Engineer: The target is an N-acetyltransferase domain-containing protein from Bilateria.

Target sequence: MYQDCIVTECLQYPDFTCVVLYKKLIIGFGILVPDIGFEESYISFFLIRPEWRKAGIGTFMLYHLIQTSMGKDVTLHVSATNPALILYQKFGFKIEQFVQDFYDKYMTTGAKESRHALFLRLSR

Starting minibinder: MKVVLVEYKGDPVLVIFKGKSSPLTEKERKMGKSAAKKAFTEHDGKDDVSEDDFEVSEYELNEEVLKKLKKKLEKWN

Structure prediction before any mutation:
Amino acid sequence: MYQDCIVTECLQYPDFTCVVLYKKLIIGFGILVPDIGFEESYISFFLIRPEWRKAGIGTFMLYHLIQTSMGKDVTLHVSATNPALILYQKFGFKIEQFVQDFYDKYMTTGAKESRHALFLRLSR
Amino acid sequence: MKVVLVEYKGDPVLVIFKGKSSPLTEKERKMGKSAAKKAFTEHDGKDDVSEDDFEVSEYELNEEVLKKLKKKLEKWN
Repeated sequence: MYQDCIVTECLQYPDFTCVVLYKKLIIGFGILVPDIGFEESYISFFLIRPEWRKAGIGTFMLYHLIQTSMGKDVTLHVSATNPALILYQKFGFKIEQFVQDFYDKYMTTGAKESRHALFLRLSR
Repeated sequence: MKVVLVEYKGDPVLVIFKGKSSPLTEKERKMGKSAAKKAFTEHDGKDDVSEDDFEVSEYELNEEVLKKLKKKLEKWN
């Protein structure tokens, strides 16, 4: 099943991954990449099933991922229209840069704000 | 890797696999209980539970812990 595959991959990369199950259902998945150069880390995945986004699981996952950075700065990109922006700002992430067309390669033609990202940093 | 169990009356409600870190803080334990309570209310209709009804445990993940966890999760068939 999908759950067994995700658990197996977490066991291969255990230090930098967070997986949340509700009973037997995988509802959240996050990965921090600890070493992108210049004493910083990067959250490359931060996904929560839509039906579960209001239960506070994101707060727990983000708190944990930040702890795995081991004191390095934590960085990420997020769409300006993504409600997770509010969560990141509550944790103290600051907007450092507007990155035009950041998601352009992965999107079909649509609203320009959906292509753009904010680059955020939590200074440690 | 560690695993965090948030249990209600011995049944795992939330299971979190996470990388190595310091032991869970009281803040993290409260976050886990709060999330489990909200999930129970929203997804199972259990609205008469409190955060104090949940217990939080943390284990180093190994084959013995994984086997025990799989057995506990069989009840959610």

Analyst: All structures and binding changes here are computed, and none is confirmed by measurement.

Engineer: The first candidate is Leu14Ile/Lys20Tyr/Lys38Met. The binder's Leu14 rests on target Tyr22, Lys20 grazes target Asp15 and Thr68, and Lys38 meets target Ala55.

Analyst: Predicted binding is essentially unchanged, so the start remains the incumbent. Tyr20 reaches target Thr68 and Met70, and Met38 keeps the Ala55 contact, but Ile14 only brushes Tyr22. Gains and losses may cancel.

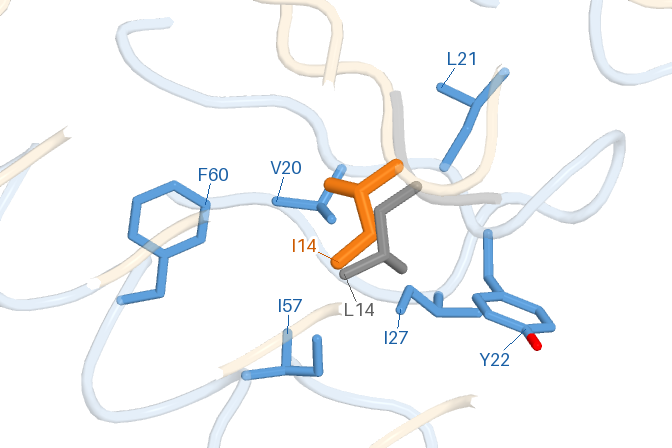
Leu14Ile near target Val20, Tyr22 and Ile57, with the old side chain gray, the new one orange and the target blue. Throughout, dashed lines are the polar contacts of just the one model drawn; the text follows the consensus of the predictions, so the two can differ.

Engineer: What about Asp44Phe? Asp44, on the binder's first helix, hydrogen-bonds to target Tyr22 and forms a salt bridge with target Lys23.

Analyst: It ranks far worse, with no reliable bound arrangement. A phenyl ring can make neither polar interaction, which probably removes an anchor.

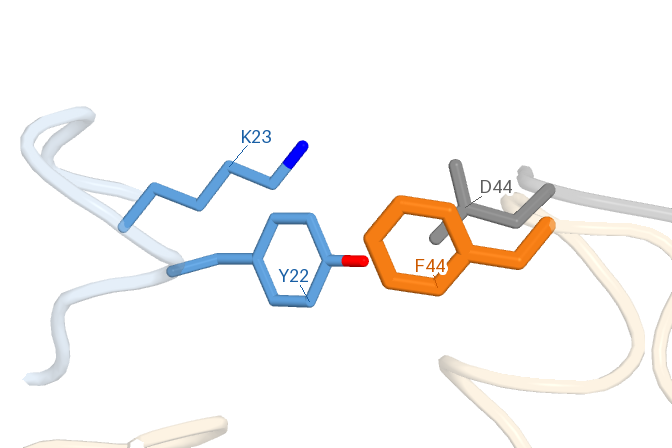
Asp44Phe beside target Tyr22 and Lys23.

Engineer: And Phe17Asp? Phe17, on the binder's second strand, pairs its backbone with target Val19 and lays its ring against target Leu21.

Analyst: This is computed to be highly unfavorable, and the binder's placement becomes uncertain. Burying a carboxylate against a hydrophobic patch is likely costly.

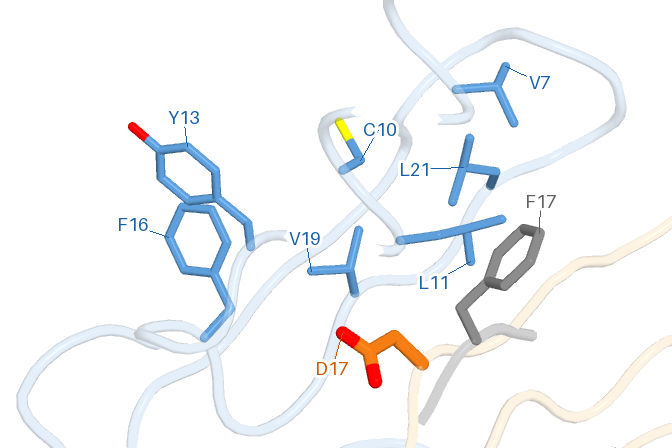
Phe17Asp near target Leu11, Val19 and Leu21.

Engineer: Leu73, on the binder's second helix, lies against target Lys23 and Lys24. What does Leu73Tyr do?

Analyst: It ranks about level, and the incumbent stays. Tyr73 hydrogen-bonds to the Lys23 backbone but gives up Lys24, possibly an even trade.

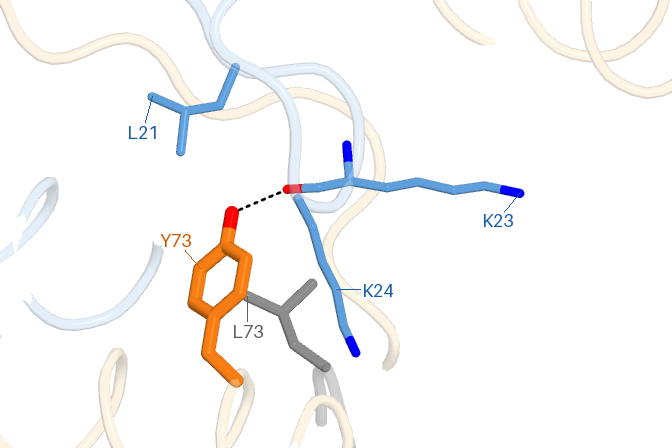
Leu73Tyr beside target Lys23 and Lys24.

Engineer: Next is Leu14Met/Lys27Asn/Met31Glu. Binder Leu14 touches target Tyr22, while on the first helix Lys27 touches target Tyr63 and Met31 covers target Thr59, Phe60 and Tyr63.

Analyst: The candidate is expected to be a much weaker binder. Met14 moves to target Val20 and Ile57, Asn27 hydrogen-bonds to Tyr63, and Glu31 hardly reaches the target. Losing methionine's cover over the aromatic rings is a plausible cause, though it isn't isolated.

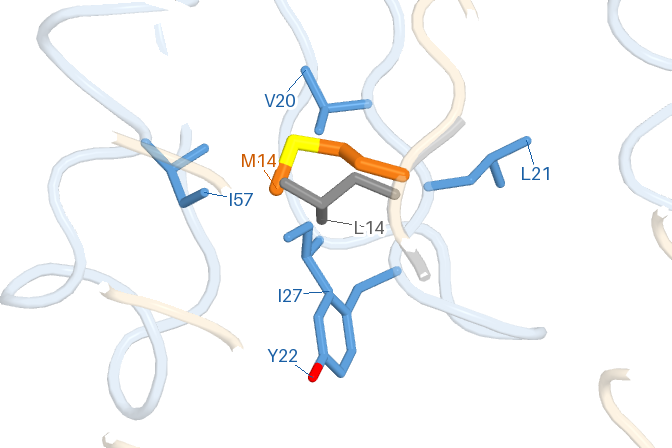
Leu14Met near target Val20, Tyr22 and Ile57.

Engineer: How about Val13Leu? This binder strand residue touches target Tyr22 and pairs its backbone with target Lys23.

Analyst: Predicted binding is improved, making this the incumbent. Leu13 keeps both interactions and also leans on Lys23. Its extra reach probably lets it cover more of the target's surface.

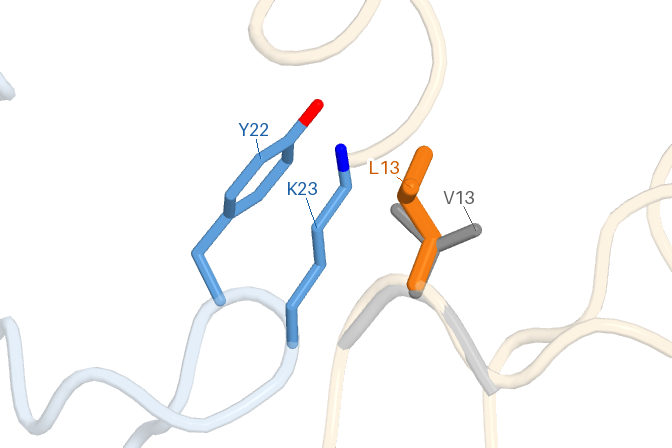
Val13Leu beside target Tyr22 and Lys23.

Engineer: Take Phe17Val/Ala39Asp/Asp44Met. Binder Phe17 engages target Val19 and Leu21, Ala39 sits against target Tyr22, and Asp44 holds Tyr22 and Lys23.

Analyst: It is far inferior by the score, and no dependable complex emerges. The smaller side chain at 17, the charge at 39 and the lost salt bridge could each contribute.

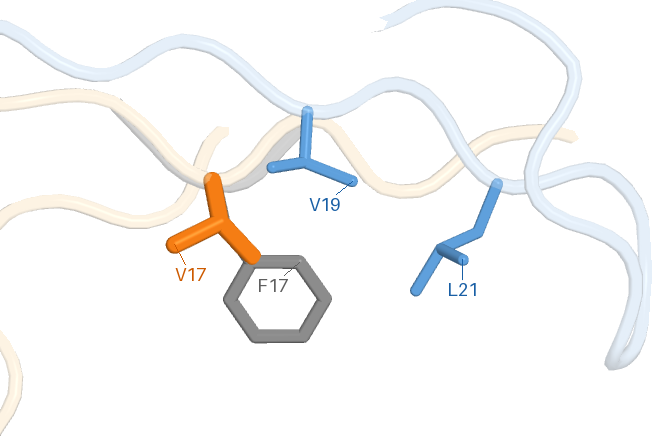
Phe17Val near target Val19 and Leu21.

Engineer: Trp76, near the binder's C-terminus, now touches target Lys23. What happens with Trp76Tyr?

Analyst: That ranks better and is carried forward. Tyr76 contacts target Lys23 and Lys24, with a backbone hydrogen bond to Lys24, and binder Gly19 regains its bond to target His64. The smaller ring may settle more easily beside the lysines.

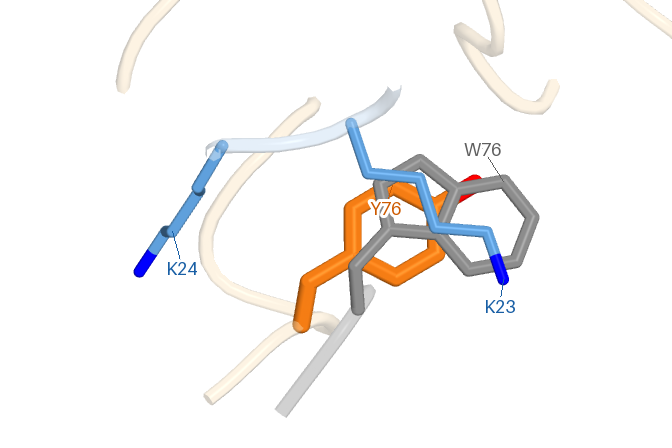
Trp76Tyr beside target Lys23 and Lys24.

Engineer: And Glu28Gln, where the binder's first helix leans on target Tyr63?

Analyst: The edit is computed to be unfavorable. Gln28 keeps Tyr63 and adds a hydrogen bond to target Gln67, while binder Gly19 loses its bond to His64. The negative charge may matter, but the contacts give no clear explanation.

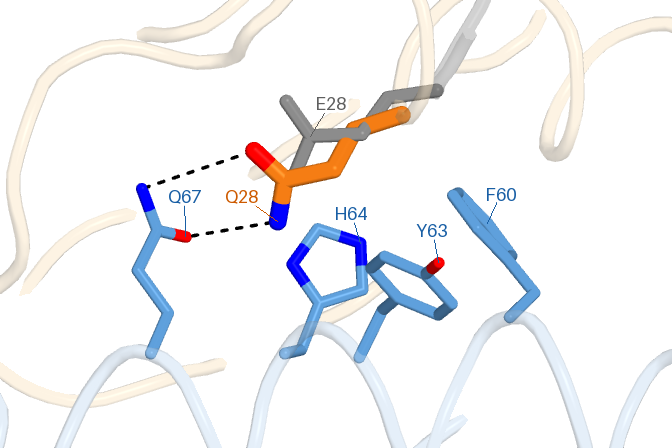
Glu28Gln near target Phe60, Tyr63 and Gln67.

Engineer: Consider Pro12Leu/Gly19Ala/Glu28Asp. Binder Pro12 skims target Lys23, Gly19 bonds through its backbone to target Pro14, Thr17 and His64, and Glu28 touches Tyr63.

Analyst: Predicted binding is reduced. Leu12 stays marginal and Asp28 hydrogen-bonds to target Tyr63 and Gln67, but Ala19 retains only the Thr17 bond. The loop may need glycine's backbone freedom, although the edits can't be separated.

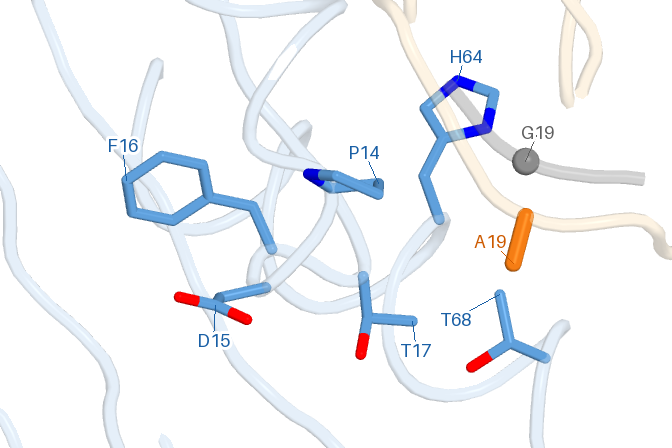
Gly19Ala near target Pro14, Thr17 and His64.

Engineer: What about Pro12Lys alone? That proline, at the start of the binder's second strand, only grazes target Lys23.

Analyst: It ranks much worse. The binder shifts, and its Leu13 loses the backbone pairing with Lys23. Proline's rigidity may hold the strand in position, or the added positive charge may be unwelcome near the target's lysines.

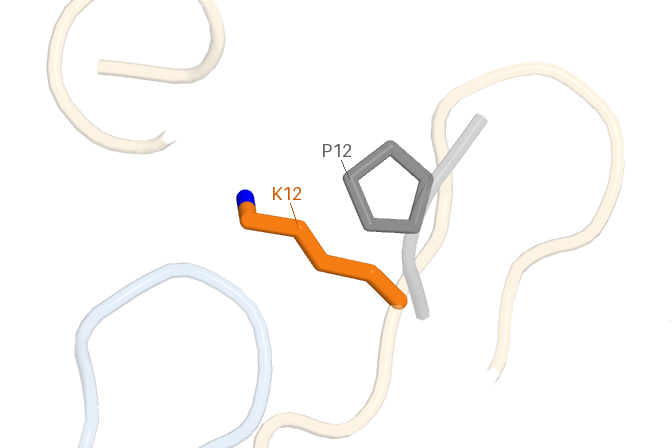
Pro12Lys, with no target residue close enough to draw.

Engineer: And Leu13Asp? Binder Leu13 covers target Tyr22 and Lys23 and pairs with the Lys23 backbone.

Analyst: A far weaker binder is expected. Asp13 keeps the backbone bond but loses the side-chain packing. Even beside a lysine, this position seems to need hydrocarbon more than a complementary charge.

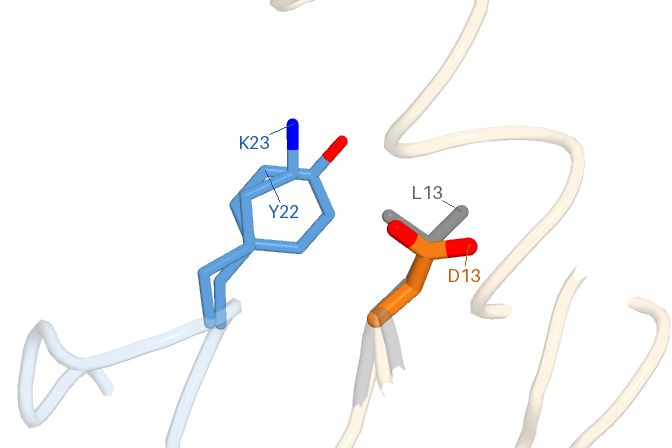
Leu13Asp beside target Tyr22 and Lys23.

Engineer: How does Leu73Tyr fare on the present incumbent, where binder Leu73 still touches target Lys23 and Lys24?

Analyst: Here it is inferior by the score. Tyr73 contacts both lysines and bonds to the Lys23 backbone, but binder Leu14 leaves target Tyr22 and Met31 leaves target Phe60. With Leu13 and Tyr76 now present, the ring may nudge the binder out of place.

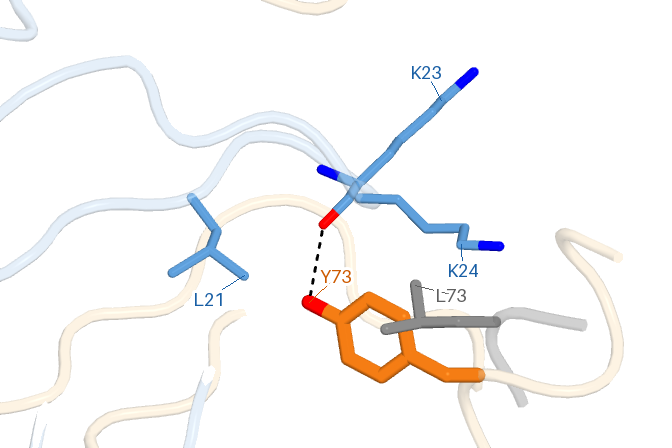
Leu73Tyr beside target Lys23 and Lys24.

Engineer: What about Leu14Met by itself, replacing the binder leucine that rests on target Tyr22?

Analyst: It ranks worse. Met14 only skims target Val20, Leu21, Tyr22 and Ile57. Isoleucine was similarly loose in a candidate that held level, so contacts alone don't explain this; methionine's flexibility may be a cost.

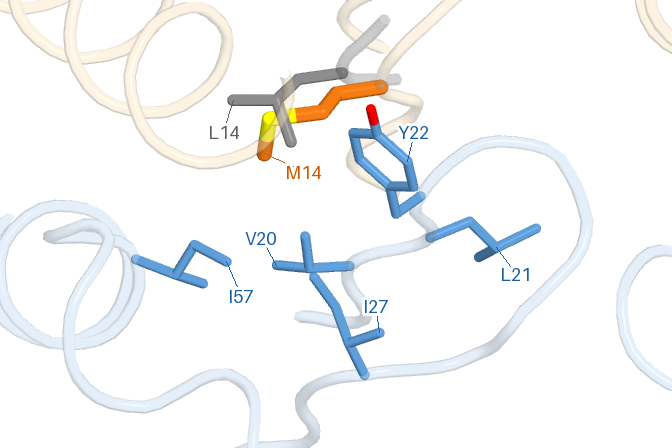
Leu14Met near target Val20, Tyr22 and Ile57.

Engineer: Now Phe17Asn/Glu42Asp/Asp44Glu. Binder Phe17 engages target Val19 and Leu21, Glu42 has no lasting contact, and Asp44 holds target Tyr22 and Lys23.

Analyst: Predicted binding is sharply reduced. Glu44 preserves the hydrogen bond and salt bridge, and Asp42 stays clear. Asn17 still pairs with Val19 and bonds to the target's Leu11 backbone, but abandons Leu21. The missing ring is the likeliest cause, consistent with the other edits at 17.

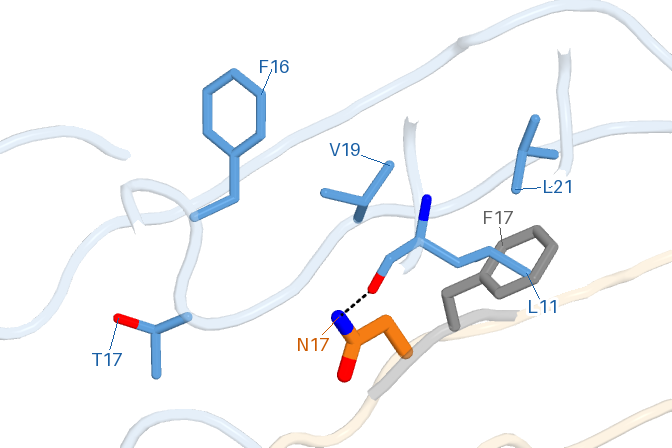
Phe17Asn near target Leu11, Val19 and Leu21.

Engineer: And Thr25Ser/Gly32Leu/Phe40Tyr? Binder Thr25, in a loop, makes no persistent contact. On the first helix, Gly32 and Phe40 just brush target Phe60 and Tyr22, respectively.

Analyst: This is superior by the score and becomes the incumbent. Leu32 settles against Phe60, and binder Lys18, Leu24 and Glu28 join it there. Ser25 stays clear and Tyr40 remains marginal. Enclosing the target's ring probably drives the gain, though no candidate tests Leu32 alone.

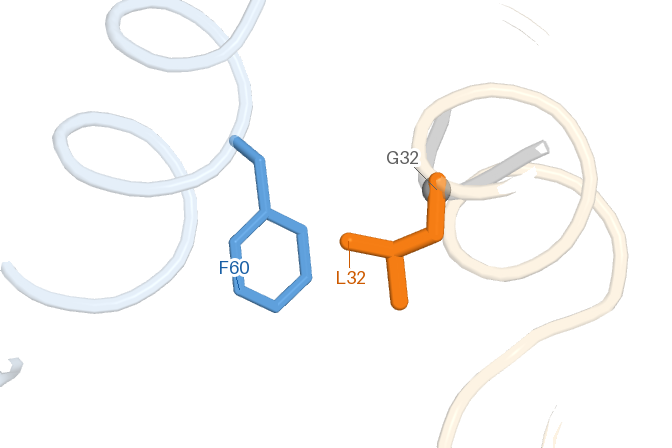
Gly32Leu beside target Phe60.

Engineer: Next is Lys18Arg/Glu28Gln/His43Glu. Binder Lys18 touches target Phe60 and His64. Glu28 touches Phe60 and Tyr63 and bonds to Gln67, while His43 lies against target Glu51 and Trp52, bonding to the Glu51 backbone.

Analyst: The combination is computed to be unfavorable. Arg18 adds a hydrogen bond to His64, but Gln28 keeps only Tyr63, and Glu43 trades Glu51 for Tyr22. Glu28Gln already ranked worse alone, and repulsion between Glu43 and Glu51 may add to the cost.

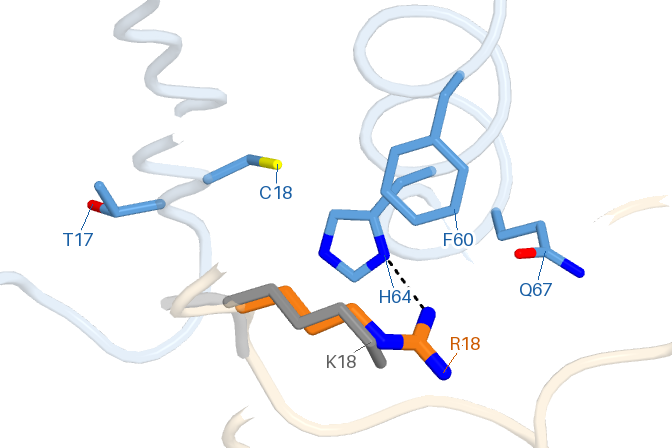
Lys18Arg near target Phe60, His64 and Gln67.

Engineer: What of Met1Leu/Lys20Met/Ser21Thr, all in binder loops? Met1 touches target Cys10 and Pro14, Lys20 grazes Asp15, and Ser21 grazes His64 and Gln67.

Analyst: Predicted binding is about the same, and the incumbent stands. Leu1 loosens its hold, Met20 remains peripheral, and Thr21 rests against His64. These edge positions may be tolerant, or the changes may offset each other.

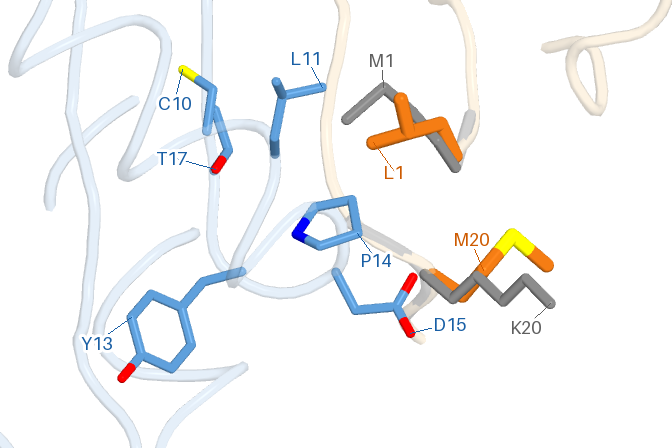
Met1Leu and Lys20Met near target Cys10, Pro14 and Asp15.

Engineer: And Ala39Asn? This alanine on the binder's first helix sits against target Tyr22 and Trp52.

Analyst: It ranks roughly level and isn't kept. Asn39 retains Tyr22 but loses Trp52, while binder Lys27 picks up target Tyr63 and Ala35 picks up target Gly56. There seems to be room for a small neutral amide.

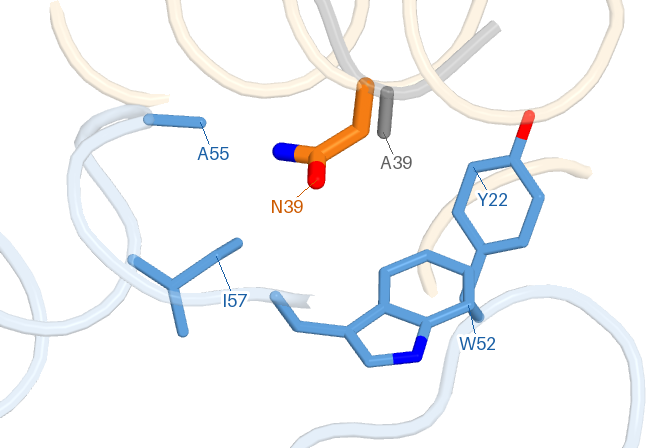
Ala39Asn near target Tyr22 and Trp52.

Engineer: Which design is best overall?

Analyst: The one carrying Val13Leu/Thr25Ser/Gly32Leu/Phe40Tyr/Trp76Tyr. It ranks far better than the start, and its interface is predicted with confidence.

Final sequence: MKVVLVEYKGDPLLVIFKGKSSPLSEKERKMLKSAAKKAYTEHDGKDDVSEDDFEVSEYELNEEVLKKLKKKLEKYN

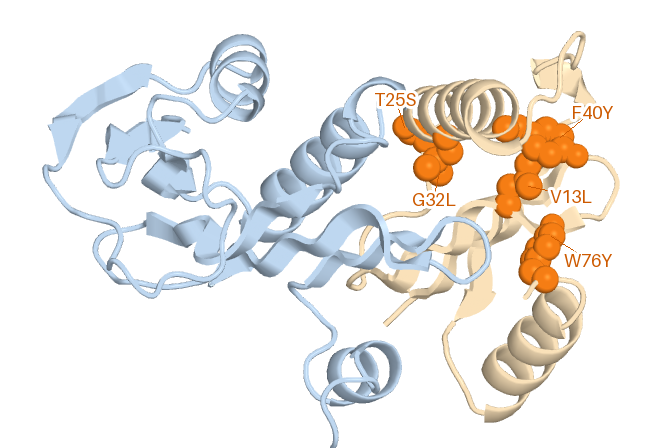
The final complex, with the target pale blue, the binder pale orange and side chains that differ from the start as orange spheres.

Engineer: So what does this target want from a binder?

Analyst: The predictions favor a strand, binder residues 13 to 19, that pairs its backbone with the target from Lys23 to Thr17. It works best with hydrophobic side chains: Leu13 and Leu14 against target Tyr22, Ile16 against Val20 and Phe60, and Phe17 against Val7 and Leu21. Pro12 and probably Gly19 are worth keeping at its ends.

On the binder's first helix, they favor nonpolar Met31 and Leu32 around target Phe60, although the evidence comes from combined edits, and glutamate over glutamine at 28. Asp44 supplies a polar anchor to target Tyr22 and Lys23, and His43 meets target Glu51 and Trp52. Near the binder's C-terminus, Leu73 and Tyr76 suit the target's Lys23 and Lys24.

They argue against aspartate at binder positions 13 or 17, lysine at 12, methionine at 14 and phenylalanine at 44. An added hydrogen bond alone is a poor guide, since several candidates gain one and still rank worse.